# Mutating a minibinder against a Pseudomonas antirestriction protein

A binding site that mixes hydrocarbon with charge poses a problem of balance. Nonpolar side chains gain from being covered, whereas polar groups give up water on burial and need a partner in return. The site studied here, on an antirestriction protein from Pseudomonas aeruginosa, was a largely helical surface carrying both kinds of group, and its partner was a 78-residue minibinder. All structures were modeled, and all binding outcomes were predictions drawn from those models, not measurements.

Target sequence: MQSYTVIPNEEAIDRMVRFMGMQFINFDGNIYSTFRLLSGNAYDGGLWEFREYPNGAVVMVYPSQEMVTCTCHGLMKDVEMTLEALSLVANAFVLRGIQNAAVLHGDDADAERLHDLYHGVRDAVSGLMNFVITDQGISEPTELDLLKPRSPHPESQKFYDMLD

Starting binder sequence: SLADDMKAAIRDYANGRGTTDPNALKIIQAALDSVDEFPDDPEAALDRFIELSEPLAKNIEAQRVRATLKLVFMMFIN

Folding the sequences together gives this model.
């Protein structure tokens, strides 16, 4: 059972700007096309949900349990994933992509932040908390942080395999 | 030019998002129109965009596009 809170729609963009700064423009401009590509056009619009995890990671999730077949290059075969889990893959892909662009443009502060956010999303999906994402950077988890309920996403292994 | 750069940023965001929502499409056009009205003044263009887009933000998709386009204008403000 995953532990996360749903961020209200009217607060979601301000919350995302606190986590990735102005790079959110590039994130929001790329997440939908990335997800459409990954889902083989199974995505036909709809409402996305913003989720915050105990480690401070924030994701844009398409909360559909519809199953799709997608290509997993790390396993050299097709796998079946829910659209929800595949949207988590899309978050990680886009974070890595805009991090790479920030490095190429010499935007070291954004590149460092995006690196931390990418690994924070990976931890969140796996039920891990190696660090906590804050508005100012990252910190060591407190004892109270480590007591927060969390568990791996049921499809976390497939998520990792897709990122490989 | 500054106006060309702002419009390119607006178009890049819109193309990446790929929205088909009628209100969101009108908000994108309002952003382009606001740049055309104040091509040398990103703060004035932002103010105009806020004014033109406010009545168009009738659904969640439109509201998200409007909020993100405000950030696009802010990239050009010192």
């Amino acid at each position: 059972m995953q532990s996360y809170t749903v961020i209200p729609n009217e607060e979601a963009i301000d919350r995302m700007v606190r986590f990735m700064g102005m790079q959110f423009i590039n994130f929001d401009g790329n997440i939908y096309s990335t997800f459409r590509l990954l889902s083989g056009n199974a995505y036909d619009g709809g409402l996305w949900e913003f989720r915050e995890y105990p480690n401070g990671a924030v994701v844009m999730v398409y909360p559909s349990q519809e199953m799709v077949t997608c290509t997993c290059h790390g396993l050299m075969k097709d796998v079946e994933m829910t659209l929800e889990a595949l949207s988590l893959v899309a978050n990680a892909f886009v974070l890595r992509g805009i991090q790479n662009a920030a490095v190429l443009h010499g935007d070291d502060a954004d590149a460092e932040r995006l690196h931390d956010l990418y690994h924070g999303v990976r931890d969140a999906v796996s039920g891990l908390m190696n660090f906590v994402i804050t508005d100012q950077g990252i910190s060591e988890p407190t004892e109270l942080d480590l007591l927060k309920p969390r568990s791996p996403h049921p499809e976390s292994q497939k998520f990792y395999d897709m990122l490989d | 030019s500054l106006a060309d750069d702002m419009k390119a940023a607006i178009r890049d965001y819109a193309n990446g998002r790929g929205t088909t929502d009628p209100n969101a499409l009108k908000i994108i056009q309002a952003a382009l129109d606001s740049v055309d009205e104040f091509p040398d003044d990103p703060e004035a263009a932002l103010d105009r965009f806020i004014e033109l887009s406010e009545p168009l933000a009738k659904n969640i998709e439109a509201q998200r596009v409007r909020a993100t386009l405000k950030l696009v204008f802010m990239m050009f403000i010192n």

At the outset, the binder's first helix presented Tyr13 and Arg17 to the stretch of target around Asp28 and Tyr32. Its fourth helix laid Ile60, Arg64, Ala67, Thr68, Leu71, Val72 and Met75 along a mostly nonpolar strip that ran from the target's Leu47 and Phe50, past Ile13, to Val17, Met22 and Ile25. Each candidate was made from, and compared with, the best design so far, called the parent sequence. Mutations always refer to the binder.

## Thr68Val

Given Thr68Val, the binder was predicted to bind the target better. Thr68, in the fourth helix, had rested against the target's Ile25 and hydrogen-bonded to Asp28. Valine, similar in shape but with a methyl in place of the hydroxyl, kept only the Ile25 contact. The binder also lost the hydrogen bond from Arg64 to the target's Asn9 and the packing of Ala67 against Ile13. These losses did not explain the gain, but a nonpolar group was plausibly cheaper to bury beside Ile25. This candidate became the parent sequence.

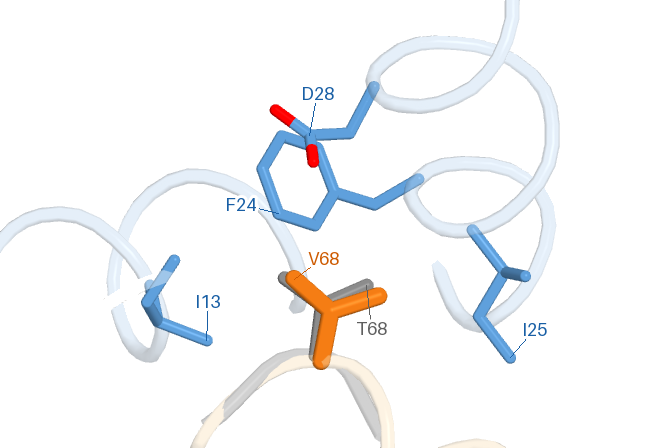
Thr68Val near the target's Ile13, Phe24, Ile25 and Asp28, with the old side chain in gray, the new one in orange and target residues in blue. Here and below, any dashes link polar atoms that lie close in one sampled model; the description keeps to bonds found in a majority of the models.

## Tyr13Trp, Gly16Asn and Arg17Thr

Together, Tyr13Trp, Gly16Asn and Arg17Thr sharply decreased the predicted affinity, and the candidate could not be placed reliably on the target. In the parent's first helix, Tyr13 had hydrogen-bonded to the target's Asp28, Gly16 had grazed Gly29 and Ser33, and Arg17 had formed a salt bridge with Asp28 while lying against Tyr32. Threonine lacked the charge and reach for that role, though no single mutation could be blamed.

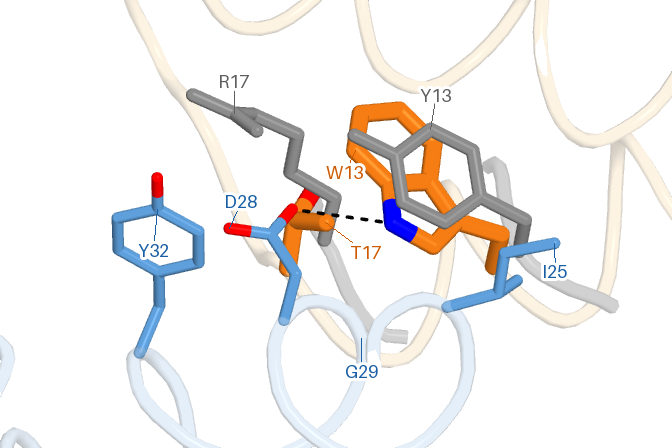
Arg17Thr and Tyr13Trp beside the target's Ile25, Asp28, Gly29 and Tyr32.

## Arg17Lys

By the model's reckoning, the Arg17Lys variant was a weaker binder than the parent sequence. Lysine kept the salt bridge to the target's Asp28 and both the hydrogen bond and the packing with Tyr32. A backbone-to-backbone hydrogen bond with Gly29 disappeared, while the binder's Ala67 regained the target's Ile13. Positive charge alone was apparently not enough. Arginine's flat guanidinium group, with its several hydrogen-bond donors, may have fitted better between a carboxylate and an aromatic ring.

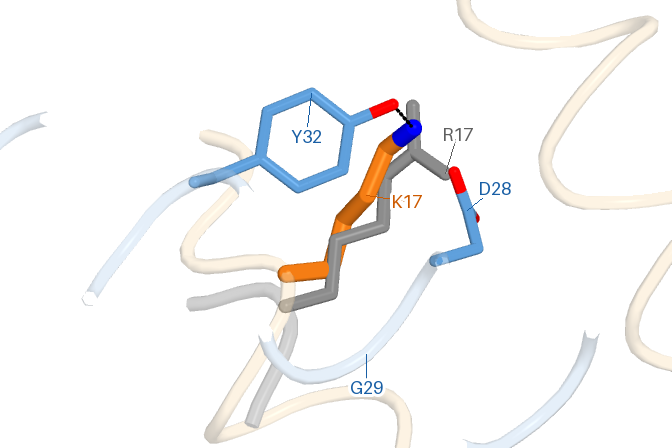
Arg17Lys with the target's Asp28, Gly29 and Tyr32.

## Arg17Tyr

With Arg17Tyr, the binder was expected to bind less well, and its position on the target became uncertain. Tyrosine offered a flat face and a hydroxyl, in principle suitable for the target's Tyr32, but it could not replace the salt bridge to Asp28. The lost charge was a likely cause, although the new contacts could not be read.

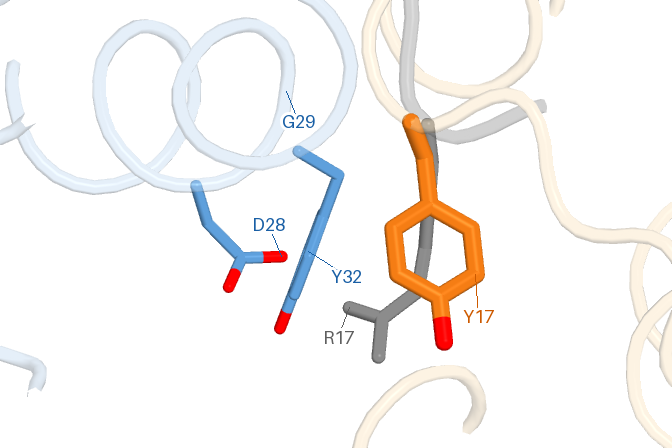
Arg17Tyr near the target's Asp28, Gly29 and Tyr32.

## Tyr13Arg, Arg64Ala and Leu71Gln

The combination of Tyr13Arg, Arg64Ala and Leu71Gln greatly lowered the computed affinity and left no dependable model of the complex. It removed the ring lying over the target's Asp28 and Gly29, cut short the chain that had covered Ile13 and Phe50, and put a polar amide where leucine had met Val17, Met22 and Ile25. Any of these could have cost nonpolar burial, and their effects were not separable.

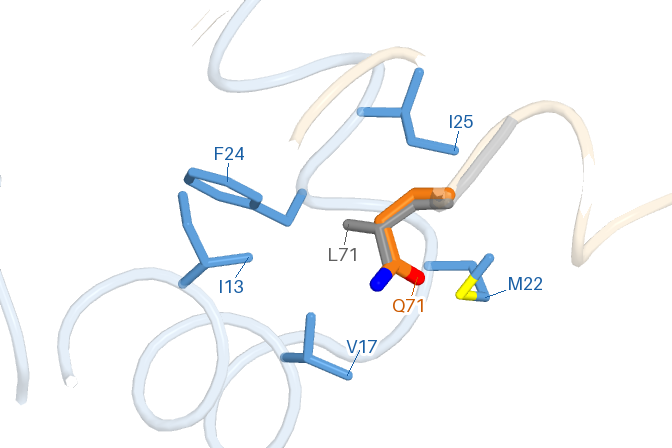
Leu71Gln, with the variant laid onto the parent's pose, near the target's Ile13, Val17, Met22, Phe24 and Ile25.

## Arg64Met

The model rated the Arg64Met variant about as good a binder as the parent sequence. Arg64, in the fourth helix, had lain against the target's Ile13 and Phe50. Methionine did the same and also reached Phe24, while the binder's Ala67 and Val68 picked up Ile13 and Phe24, respectively. In this parent, a long, flexible chain seemed to suffice without a charge. The added contacts brought no clear benefit, and Arg64 stayed.

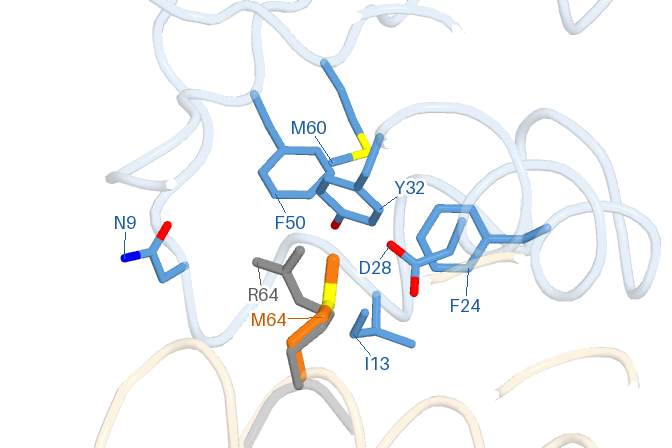
Arg64Met among the target's Asn9, Ile13, Phe24, Asp28, Tyr32, Phe50 and Met60.

## Ala67Ile

Carrying Ala67Ile, the binder was likely to bind the target worse. Alanine had only brushed the target's Ile13, whereas isoleucine packed against it, and the binder's Val68 gained contact with Phe24. The contacts therefore did not account for the decline. A bulky, β-branched side chain may have fitted awkwardly here, or supported the fourth helix less well than alanine.

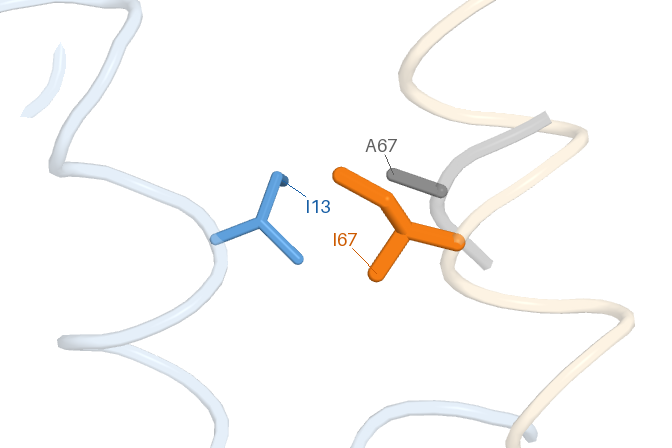
Ala67Ile next to the target's Ile13.

## Ile60Met, Val68Phe and Leu71Gln

Introducing Ile60Met, Val68Phe and Leu71Gln caused a large fall in predicted affinity, with no trustworthy placement of the binder. All lay in the fourth helix, where Ile60 had touched the target's Leu47, Val68 had touched Ile25, and Leu71 had covered Val17, Met22 and Ile25. Crowding by phenylalanine and burial of the glutamine amide were both plausible causes, but neither was tested alone.

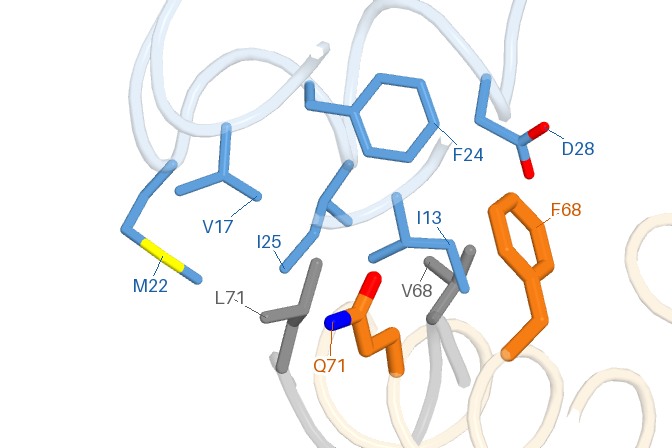
Val68Phe and Leu71Gln facing the target's Ile13, Val17, Met22, Phe24, Ile25 and Asp28.

## Met75Ser

In the model, the Met75Ser variant bound about as well as the parent sequence. Met75, near the end of the fourth helix, had leaned on the target's Ile25, while the much shorter serine only skimmed Met22 and Ile25. This packing, at the edge of the nonpolar strip, appeared to contribute little. The parent sequence was retained.

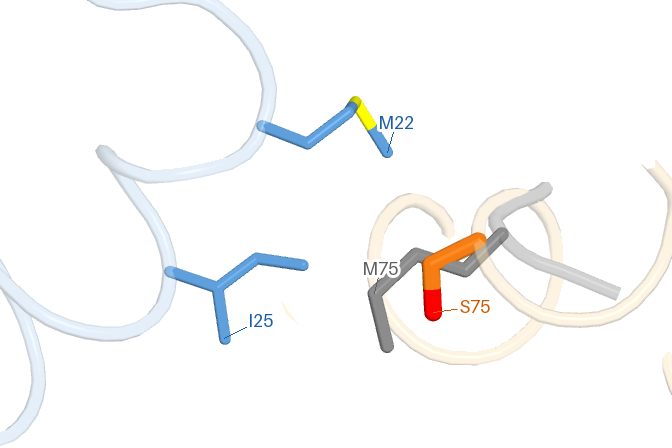
Met75Ser beside the target's Met22 and Ile25.

## Arg17Phe, Leu71Ile and Met75Glu

A binder given Arg17Phe, Leu71Ile and Met75Glu was predicted to bind far worse, and it found no well-defined orientation. Phenylalanine could not ion-pair with the target's Asp28, isoleucine shifted the branch point of the side chain facing Val17 and Met22, and glutamate brought charge toward Ile25. The earlier single mutations made the loss of Arg17 a reasonable suspect without clearing the others.

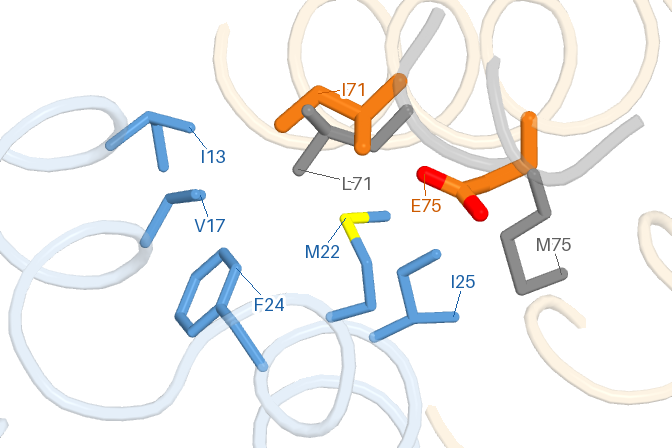
Leu71Ile and Met75Glu near the target's Ile13, Val17, Met22, Phe24 and Ile25.

## Ile60Met, Arg64Ile and Leu71Phe

Within the binder, Ile60Met, Arg64Ile and Leu71Phe together reduced the modeled affinity severely, and the arrangement of the complex was left in doubt. The new side chains were all hydrophobic, as were the target residues their predecessors had touched: Leu47 for Ile60, Ile13 and Phe50 for Arg64, and Val17, Met22 and Ile25 for Leu71. The strip apparently demanded fit as well as hydrophobicity, though any misfit could not be traced to one position.

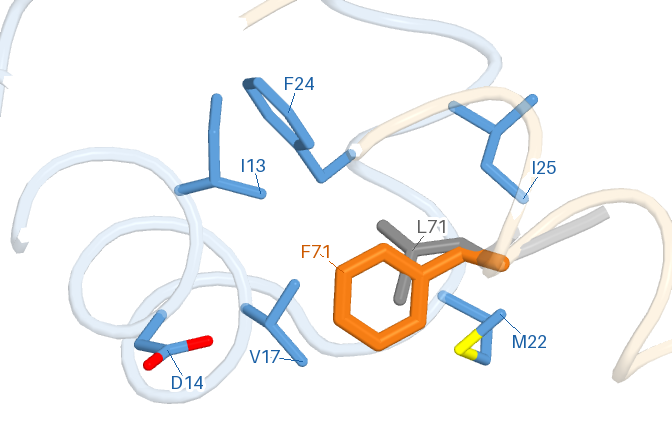
Leu71Phe with the target's Ile13, Asp14, Val17, Met22, Phe24 and Ile25.

## Ile60Val

By the model's estimate, the Ile60Val variant was roughly the equal of the parent sequence. Valine, one carbon smaller, still met the target's Leu47 from the early part of the fourth helix. A modest branched side chain seemed enough for that contact. With no clear gain, Ile60 was kept.

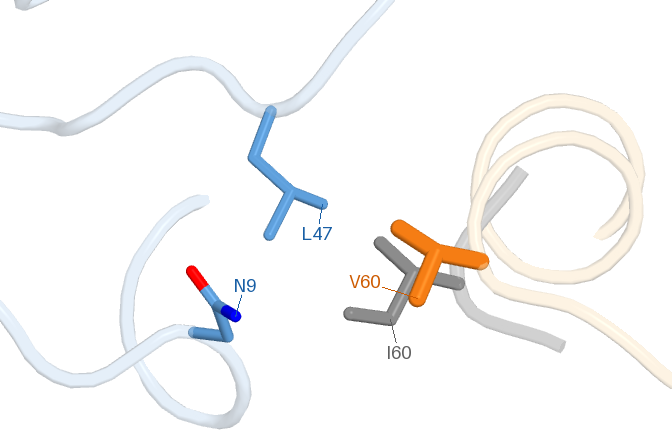
Ile60Val near the target's Asn9 and Leu47.

## Val68Glu

Given Val68Glu, the binder was expected to bind far worse, and no credible bound position emerged. Valine had sat against the target's Ile25, where threonine had earlier been close enough to hydrogen-bond to Asp28. Glutamate would probably have had to shed water beside hydrocarbon while approaching another negative charge. Among the single mutations here, the prediction worsened as polarity rose, from valine through threonine to glutamate.

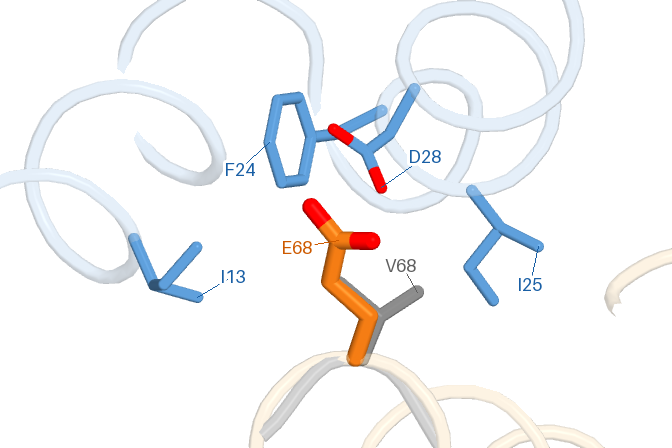
Val68Glu, with the variant laid onto the parent's pose, near the target's Ile13, Phe24, Ile25 and Asp28.

## Tyr13Trp, Gly18Glu and Leu71Tyr

Together, Tyr13Trp, Gly18Glu and Leu71Tyr greatly increased the predicted affinity. Trp13 kept a hydrogen bond to the target's Asp28 and shifted its packing from Asp28 and Gly29 to Ile25. Glu18, in the loop after the first helix, formed a salt bridge with the target's Arg36, where glycine had made no lasting contact. Tyr71 still covered Val17 and Met22, exchanged Ile25 for Ile13, and hydrogen-bonded to Asp14. Elsewhere, the binder's Ile60, Gln63 and Arg64 engaged the target's Asn9, and Val68 left Ile25.

Each new side chain thus had a suitable partner for its polar group, which may explain the gain, but none could be credited alone. Tyr13Trp had also appeared in a much weaker candidate with different companions. The triple mutant became the parent sequence.

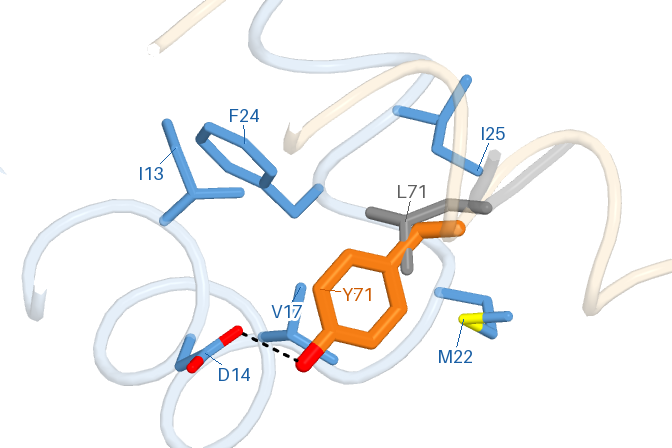
Leu71Tyr among the target's Ile13, Asp14, Val17, Met22, Phe24 and Ile25.

## Arg17Met, Glu18Phe and Glu61Gln

The model judged the variant with Arg17Met, Glu18Phe and Glu61Gln a much weaker binder than the new parent sequence. Met17 still lay against the target's Tyr32 but lost both the hydrogen bond to it and the salt bridge to Asp28. Phe18 touched the target's Arg36 without pairing with its charge, and Gln61 gave up a glancing contact with Leu47. Packing apparently could not replace the ion pairs, although the separate costs were unknown.

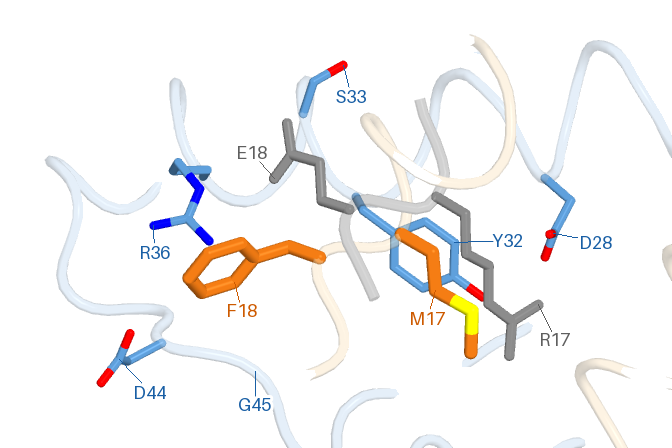
Arg17Met and Glu18Phe near the target's Asp28, Tyr32, Ser33 and Arg36.

## Arg17Trp

With Arg17Trp, the binder was predicted to bind the target far worse. The indole lay against the target's Asp28 and Tyr32 but made neither arginine's salt bridge nor its hydrogen bond. The binder's Trp13 also lost contact with Ile25, and Met75 with Met22. Covering a carboxylate without compensating its charge was probably costly, and the large ring may have disturbed the wider fit.

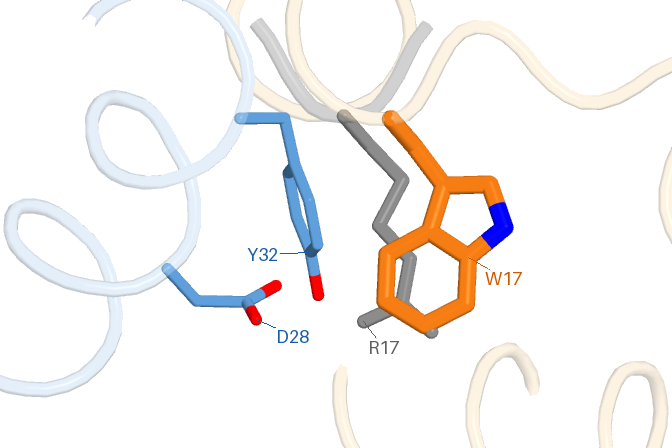
Arg17Trp against the target's Asp28 and Tyr32.

## Ile60Pro

The Ile60Pro change decreased the binder's computed affinity. Proline kept the contact with the target's Leu47 but lost Asn9, while the binder's Arg64 gained packing against both. Since valine had been tolerated in the previous parent, smaller size seemed an incomplete explanation. Proline, with its constrained backbone and missing amide hydrogen, may have altered the early turns of the fourth helix.

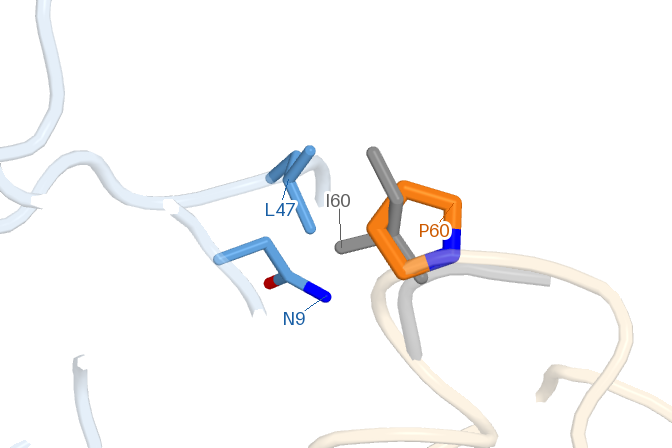
Ile60Pro beside the target's Asn9 and Leu47.

## Arg64His

By the model's reckoning, the Arg64His variant bound more weakly than the parent sequence. In this parent, Arg64 had hydrogen-bonded to the target's Asn9 and to the backbone of Trp48 while resting on Phe50. Histidine touched Asn9, Ile13 and Phe50 and bonded to the backbone of Asn9, but no longer reached Trp48. The binder's Gln63 lost its bond to Asn9, although Tyr71 gained contact with Ile25. Given the earlier tolerance of methionine, length and flexibility may have mattered more here than charge.

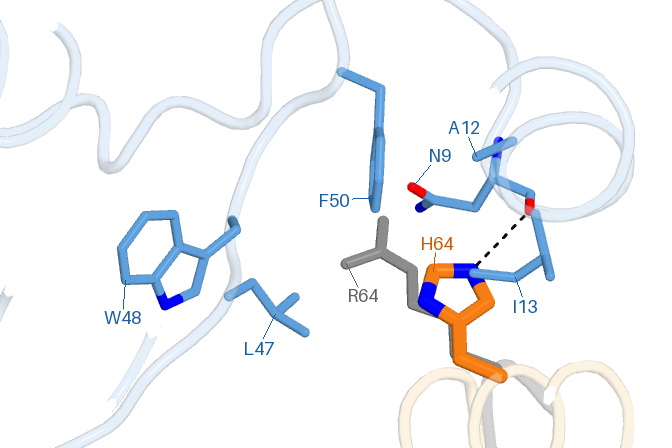
Arg64His among the target's Asn9, Ala12, Ile13, Leu47, Trp48 and Phe50.

## The resulting design

The best design carried Thr68Val together with Tyr13Trp, Gly18Glu and Leu71Tyr. It was predicted to bind far better than the starting binder, and its interface was modeled with confidence.

Final binder sequence: SLADDMKAAIRDWANGRETTDPNALKIIQAALDSVDEFPDDPEAALDRFIELSEPLAKNIEAQRVRAVLKYVFMMFIN

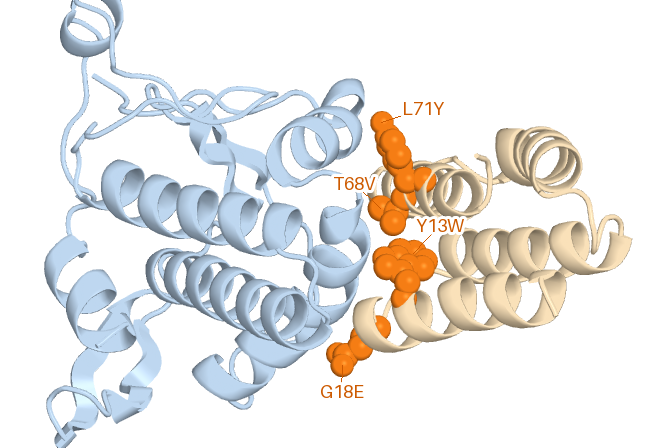
The whole final complex, with the target in pale blue, the binder in pale orange and the side chains that differ from the start as orange spheres.

## What the predictions favored

At the polar side of the site, the predictions favored arginine at binder position 17, paired with the target's Asp28 and lying against Tyr32. Lysine, tyrosine and tryptophan all fared worse. They also favored, as a set, Trp13 spanning the target's Ile25 and Asp28, Glu18 opposite Arg36, and Tyr71 covering Ile13, Val17 and Met22 with its hydroxyl directed at Asp14.

Along the fourth helix, they favored a small nonpolar residue at 68, alanine over isoleucine at 67, a long and flexible chain at 64 beside the target's Phe50, and isoleucine or valine at 60 against Leu47. The binder's Gln63 and Val72, never varied, met the target's Asn9 and Ile25, respectively, while position 75 tolerated serine in the earlier parent. The changes to avoid were replacement of Arg17, negative charge at 68, proline at 60 and histidine at 64. Extra packing alone was an unreliable guide, and the favored design combined well-fitted nonpolar surfaces with partners for the target's charged groups.